The surface that this antibody Fv covered, on a RidA family protein from Paenibacillus, was made of two helical stretches and the loops beside them. It mixed acidic side chains with hydrophobic ones and a few small glycines and alanines.

The target sequence: MLRKFNPSGMVSSDIYHHGVEVTASQRMLFISGQVGIGPDGIPGKDIWQQTELAINNLYKVLASADMDANDIVKSTIYLTDEKLLGGFMEAGAGLLPTSPPATTLVIVKALASPDLLVEIEAVAAK

The starting heavy and light chains: VH: QVQLVQSGAEVKKPGSSVKVSCKASGYTKTDKFTHWVRQAPGQGLEWMGVIFRGMNVQDYNQRFKGRVTITADESTSTAYMELSSLRSEDTAVYYCARRNKKNLALAYWGQGTLVTVSS VL: DIVMTQTPLSLSVTPGQPASISCRSSRSVVNVFGENRLHWYLQKPGQSPQLLIYKASERDIGVPDRFSGSGSGTDFTLKISRVEAEDVGVYYCSQFISYPRTFGQGTKLEIK

This is the structural model for those sequences.
Amino acid sequence: MLRKFNPSGMVSSDIYHHGVEVTASQRMLFISGQVGIGPDGIPGKDIWQQTELAINNLYKVLASADMDANDIVKSTIYLTDEKLLGGFMEAGAGLLPTSPPATTLVIVKALASPDLLVEIEAVAAK
Amino acid sequence: QVQLVQSGAEVKKPGSSVKVSCKASGYTKTDKFTHWVRQAPGQGLEWMGVIFRGMNVQDYNQRFKGRVTITADESTSTAYMELSSLRSEDTAVYYCARRNKKNLALAYWGQGTLVTVSS
Amino acid sequence: DIVMTQTPLSLSVTPGQPASISCRSSRSVVNVFGENRLHWYLQKPGQSPQLLIYKASERDIGVPDRFSGSGSGTDFTLKISRVEAEDVGVYYCSQFISYPRTFGQGTKLEIK
């Protein structure tokens, strides 16, 4: 069971909850960082394509464990440039759950390859 | 329902700046994206940029090359678009718009603000 | 930038007759999930633009069923099965696949 909450008086957001409490969970899934690469091994051309690919890859991992996006407890998002943030948020808005997990987003100098713009890692529980 | 109310028409001289406001009114909203689109007289629509207020992040059409600045004031639910170094070709109606969360299209539009740039 | 090209730029239609507007994009506007990020707007005289069709084929709430959208990839069509007087205005297609967001030149619809 997941309880998502924001303490009274704290700033709220559409992209995270301040906390997600897990109780009476039977399974936990730790998900490696998913990047914007399609089945052909080719990175998406821009932040929009890469965000969509990374989310799709994340959902494939969840489905393999009989989970969905609502089972995500914690997500960490890595972008390689602050200028990518608007495109990431727009590309993800219709694809990510309306009840977001506990979320950290950071800007990093690089990912494993210079062509990669975004990486999403997650922890889920059911 | 979201309603977007913009500031009134303005007349400006070349080289000056204009700041147009766009207030969301009627009730509490979670839509954080406010887009700006302009329309010169007798011409089509031109996207200027967007702000994501939740993280104070902007993206701009490079055609404006740093002349446009989009900001927001969360305490008043108001977004602002400032266009500097005005030219006569900047004469246009300026719209703010917000997306529908489900279909991601610009479903909510302000009434428009006419900005006239004349010597 | 993705260039959106509309044809025709002007239509003059007898009430009750059909109308058809084409929109072509310089690059695909389909996302990785197969969604066409192509929207249609109507700007009636003296009004702000209003959404008609989203994602190429879906009517917005309150849009009459005489409006329909079709197409995929780079080639899209808006059809009005029976034009009415209230349909007068300028129709725009727009892509929402990348920044900058871009619009077609507009198609002005008039009644004969």

All structures and binding outcomes here came from computation, not from experiment. Residues are numbered sequentially along each chain, without an antibody numbering scheme. The starting design, which could not be placed on the target with confidence, served as the initial running best.

Light-chain F33Y in CDR-L1 and I97L in CDR-L3 were together computed to be unfavorable. With no reliable pose before or after, there were no contacts to explain why.

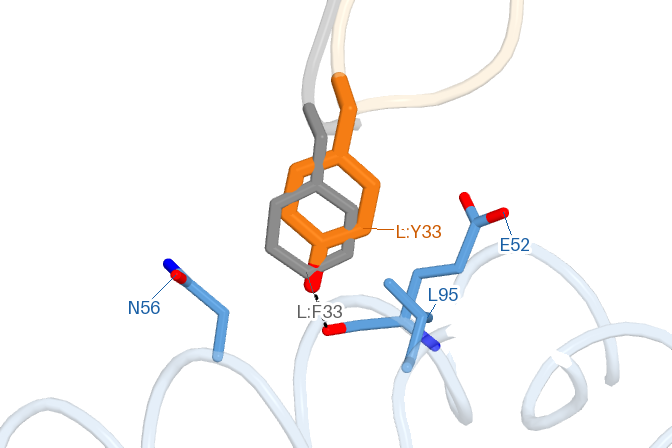
Light-chain F33Y near target E52, N56 and L95, with the old side chain gray, the new one orange and target residues blue. Dashes in these pictures mark polar contacts in a single prediction; the text goes by what most predictions agree on, which may be fewer bonds.

Heavy-chain K32F in CDR-H1, combined with light-chain I97R, gave a predicted gain and became the running best. A defined pose emerged, with heavy-chain F32 against target I15 and light-chain R97 in a salt bridge with target E52. Both pairings made chemical sense, a ring on a hydrophobic side chain and a positive charge on an acid, so either could have helped.

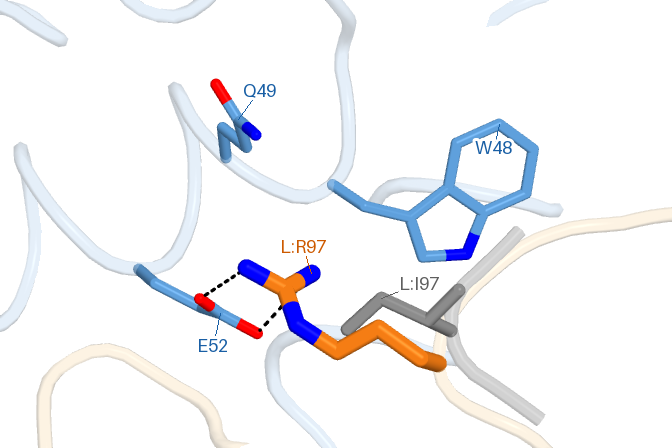
Light-chain I97R with target W48, Q49 and E52.

Heavy-chain F33Y, in CDR-H1, was predicted to be neutral and was not kept. The phenylalanine had touched target G86 and M89. The tyrosine retained only M89, while light-chain Y99 picked up G86, so the added hydroxyl seemed to offer little.

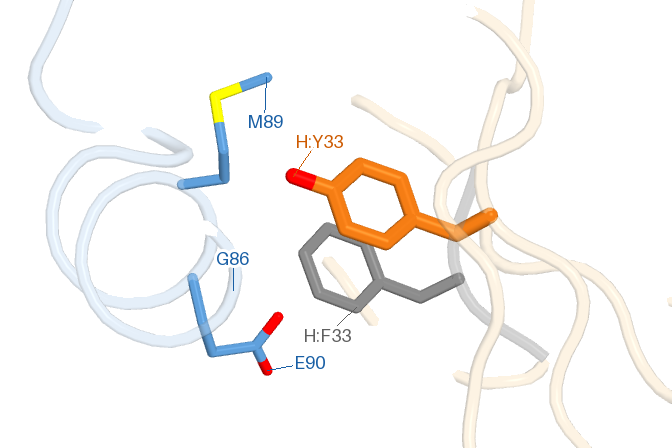
Heavy-chain F33Y with target G86, M89 and E90.

Light-chain R37H in CDR-L1 and S98G in CDR-L3 left predicted binding about the same, and the running best stood. The arginine had only grazed target E90, A91, A93 and L95, and the histidine made no lasting contact. Glycine loosened the packing that serine had made on target W48, while heavy-chain F33 gained a contact with target E90. Apparently little of importance had been given up.

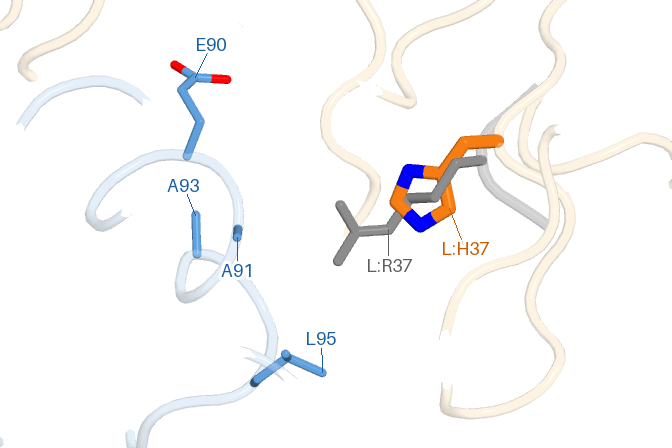
Light-chain R37H with target E90, A91, A93 and L95.

Pairing heavy-chain L104R in CDR-H3 with light-chain F33S brought a large predicted loss, and the pair was dropped. The leucine had rested on target A93, and the phenylalanine had spanned target E52, I55, N56 and L95. Afterwards the pose was uncertain. Removing that broad aromatic contact could have been responsible, as could putting a charge against an alanine.

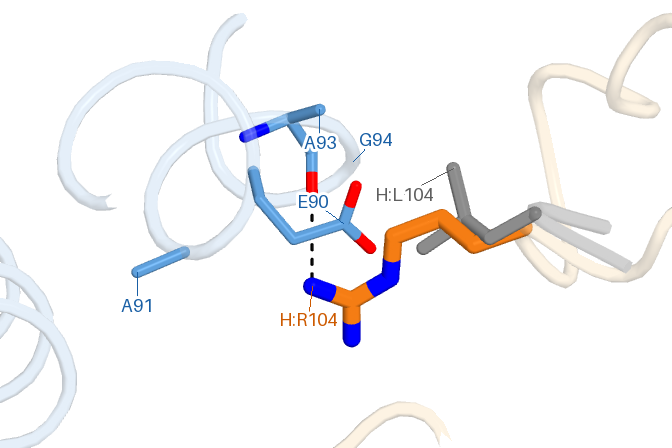
Heavy-chain L104R with target E90, A91, A93 and G94.

Light-chain S98V and Y99F, neighbors in CDR-L3, were predicted to be beneficial and were carried forward. Valine stayed on target W48, giving its ring a more hydrophobic partner. Phenylalanine gave up the tyrosine's hydrogen bond to target E90 but still packed on W48 and E90, and it added G86. In CDR-H2, heavy-chain F52 and M55 gained contacts with target G86 and M89, respectively. The extra packing may have outweighed the lost bond.

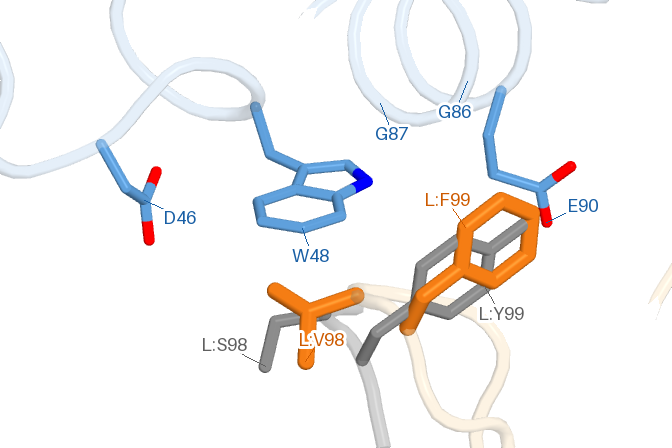
Light-chain Y99F and S98V with target D46, W48, G86, G87 and E90.

With heavy-chain V57R in CDR-H2 and light-chain N31D in CDR-L1, predicted binding was much weaker, so neither was retained. The valine had lain against target L85 and the asparagine against target E52, and the variant had no dependable pose. Both changes introduced a plausible mismatch: a charge beside a leucine, and an acid beside another acid.

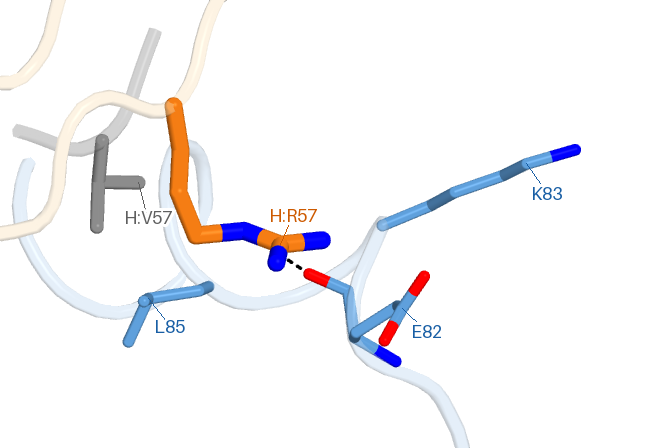
Heavy-chain V57R with target E82, K83 and L85.

Heavy-chain L104F with light-chain F33Y was computed to be unfavorable and was set aside. The new phenylalanine reached target G94 as well as A93. The tyrosine hydrogen-bonded to the backbone of target E52 and N56 and still packed on those residues and L95, but no longer on I55. Elsewhere, heavy-chain F52 left target G86, and light-chain R37 lost a hydrogen bond to the backbone of target A93. The bulkier side chains may have disturbed the surrounding fit.

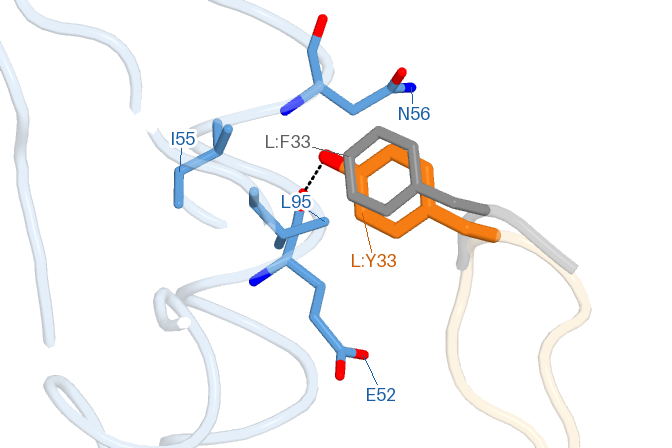
Light-chain F33Y with target E52, I55, N56 and L95.

A predicted gain came from heavy-chain F33G together with G54E in CDR-H2, and this variant became the running best. Heavy-chain position 33 lost its contact with target M89. At position 54, where glycine had made no consistent contact, glutamate hydrogen-bonded to target S13. This new hold on the loop may have helped, although the two changes were not tested apart.

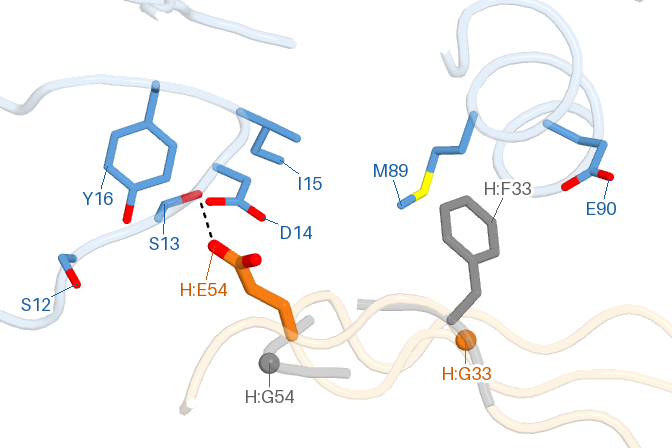
Heavy-chain G54E and F33G with target S12, S13, D14, I15, Y16, M89 and E90.

Heavy-chain F52W and light-chain V98L were predicted to be strongly deleterious and were discarded. The phenylalanine had sat on target G86 and M89, and the valine on target W48. With both enlarged, the binder could no longer be placed reliably. Crowding was a possible cause, particularly where the ring lay close against the helix at a glycine.

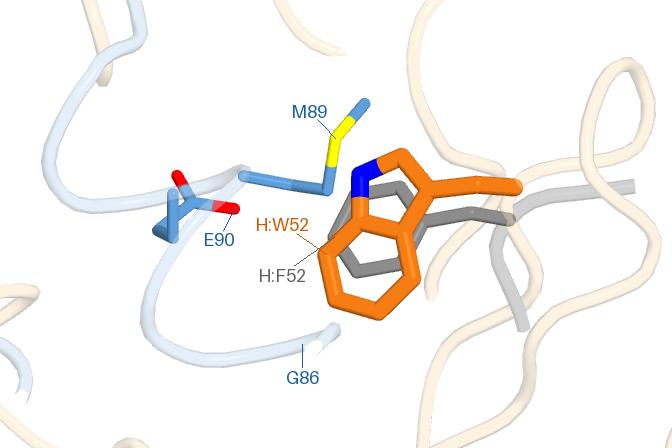
Heavy-chain F52W with target G86, M89 and E90.

Heavy-chain G33V with light-chain V98K made predicted binding stronger, and both were kept. Neither glycine nor valine at heavy-chain position 33 touched the target consistently. The lysine preserved the packing on target W48 and added a salt bridge to target D46. That was the likelier source of the gain, since lysine can lay its hydrocarbon stem along a ring while its tip reaches an acid.

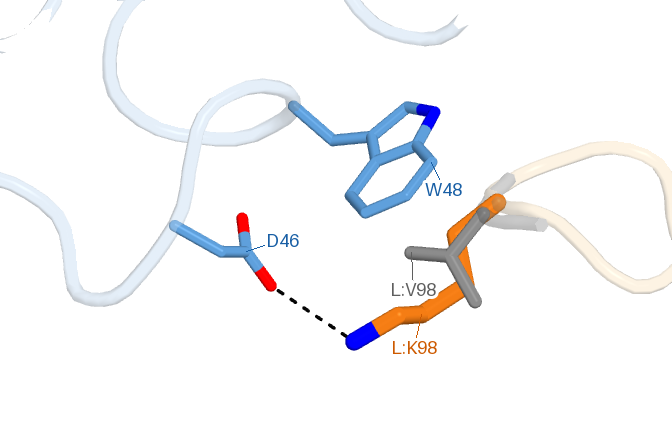
Light-chain V98K with target D46 and W48.

The combination of heavy-chain F32K and M55L was computed to be neutral and was not adopted. By then the phenylalanine was only brushing target D14, and the lysine found no regular partner. Leucine kept the methionine's contact with target I15 but lost M89, while heavy-chain K101 in CDR-H3 gained packing on target D14. These small shifts may have balanced out.

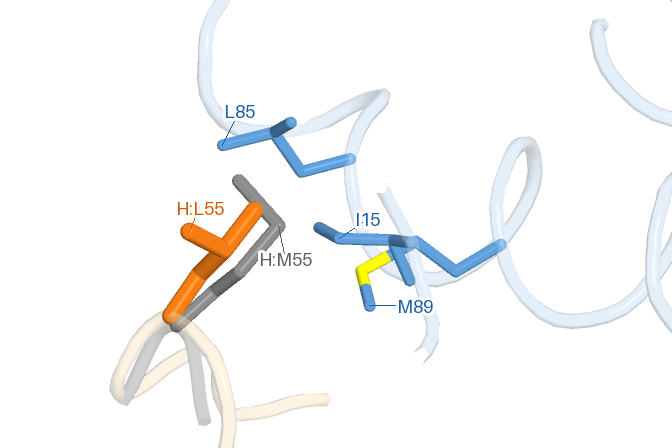
Heavy-chain M55L with target I15, L85 and M89.

Heavy-chain E54D, made alone, was computed to be favorable and became the running best. Aspartate lost the glutamate's contact with target I15, but kept its packing and hydrogen bond with S13 and added a hydrogen bond to the backbone of D14. Heavy-chain F32 now lay against target S12, S13 and D14. The shorter side chain probably let the loop sit closer, which seemed to outweigh having its negative charge near that of target D14.

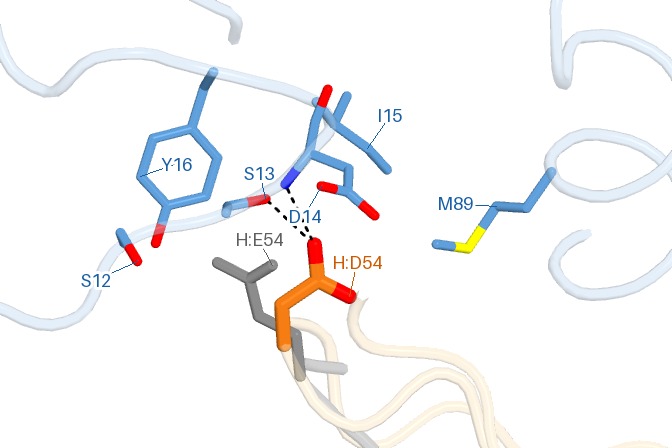
Heavy-chain E54D with target S12, S13, D14, I15, Y16 and M89.

Heavy-chain F32K with light-chain R37L produced a predicted loss and was not kept. The lysine traded the ring's packing on target S12, S13 and D14 for a hydrogen bond to the S12 backbone. Leucine lost the arginine's hydrogen bonds to the backbone of target E90, A91 and A93 and made no stable contact in return. Both positions had tolerated replacement when they were barely engaged, which suggests that their value depended on the rest of the interface.

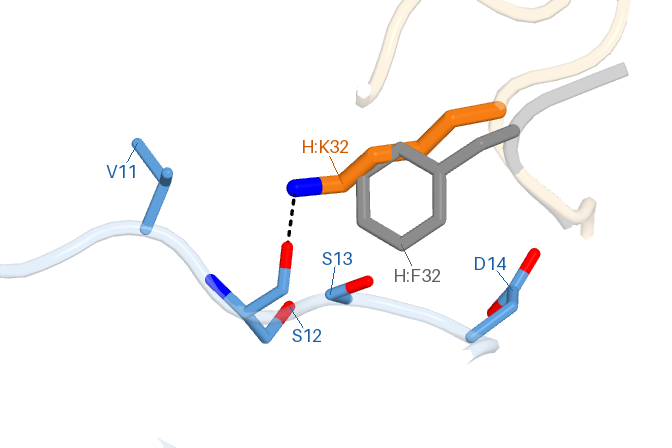
Heavy-chain F32K with target V11, S12, S13 and D14.

The best design overall was the variant that introduced heavy-chain E54D. It had a confident modelled interface and far stronger predicted binding than the start, from which it differed by heavy-chain K32F, F33V and G54D and light-chain I97R, S98K and Y99F.

Its sequences: VH: QVQLVQSGAEVKKPGSSVKVSCKASGYTKTDFVTHWVRQAPGQGLEWMGVIFRDMNVQDYNQRFKGRVTITADESTSTAYMELSSLRSEDTAVYYCARRNKKNLALAYWGQGTLVTVSS VL: DIVMTQTPLSLSVTPGQPASISCRSSRSVVNVFGENRLHWYLQKPGQSPQLLIYKASERDIGVPDRFSGSGSGTDFTLKISRVEAEDVGVYYCSQFRKFPRTFGQGTKLEIK

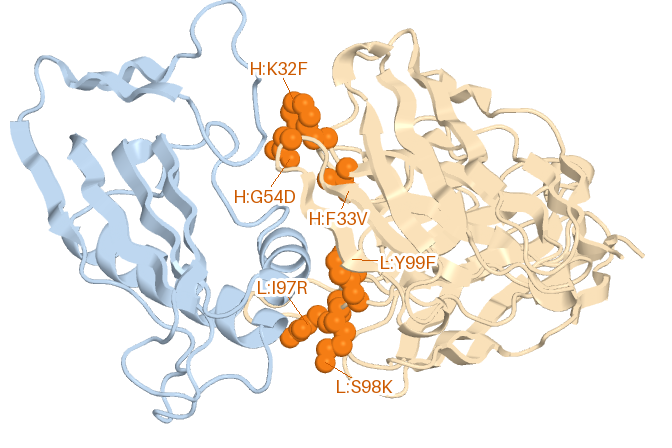
The whole final complex, with the target pale blue, the binder pale orange and side chains that differ from the start as orange spheres.

For this target, the predictions favored positive side chains facing its acids. Light-chain R97 paired with target E52, light-chain K98 with target D46, and heavy-chain K101 with target D14, while heavy-chain R99 and light-chain R101 shared target E90. Light-chain R37 added hydrogen bonds to the target backbone around A91.

Between those charges, the predictions favored hydrophobic packing: phenylalanine at light-chain 33 over target I55 and L95, at light-chain 99 over target W48 and G86, and at heavy-chain 52 over target G86 and M89. Heavy-chain M55, V57 and L104 covered target I15, L85 and A93, respectively. The target loop from S12 to D14 was best served by a short hydrogen-bond acceptor at heavy-chain 54, with a ring alongside at heavy-chain 32.

The changes to avoid are less certain, because every predicted loss involved a pair. The predictions argued against replacing light-chain F33, adding bulk at heavy-chain 52 or 104, putting charges against target L85 or A93, placing an acid beside target E52, and removing light-chain R37 or heavy-chain F32 once they were well engaged.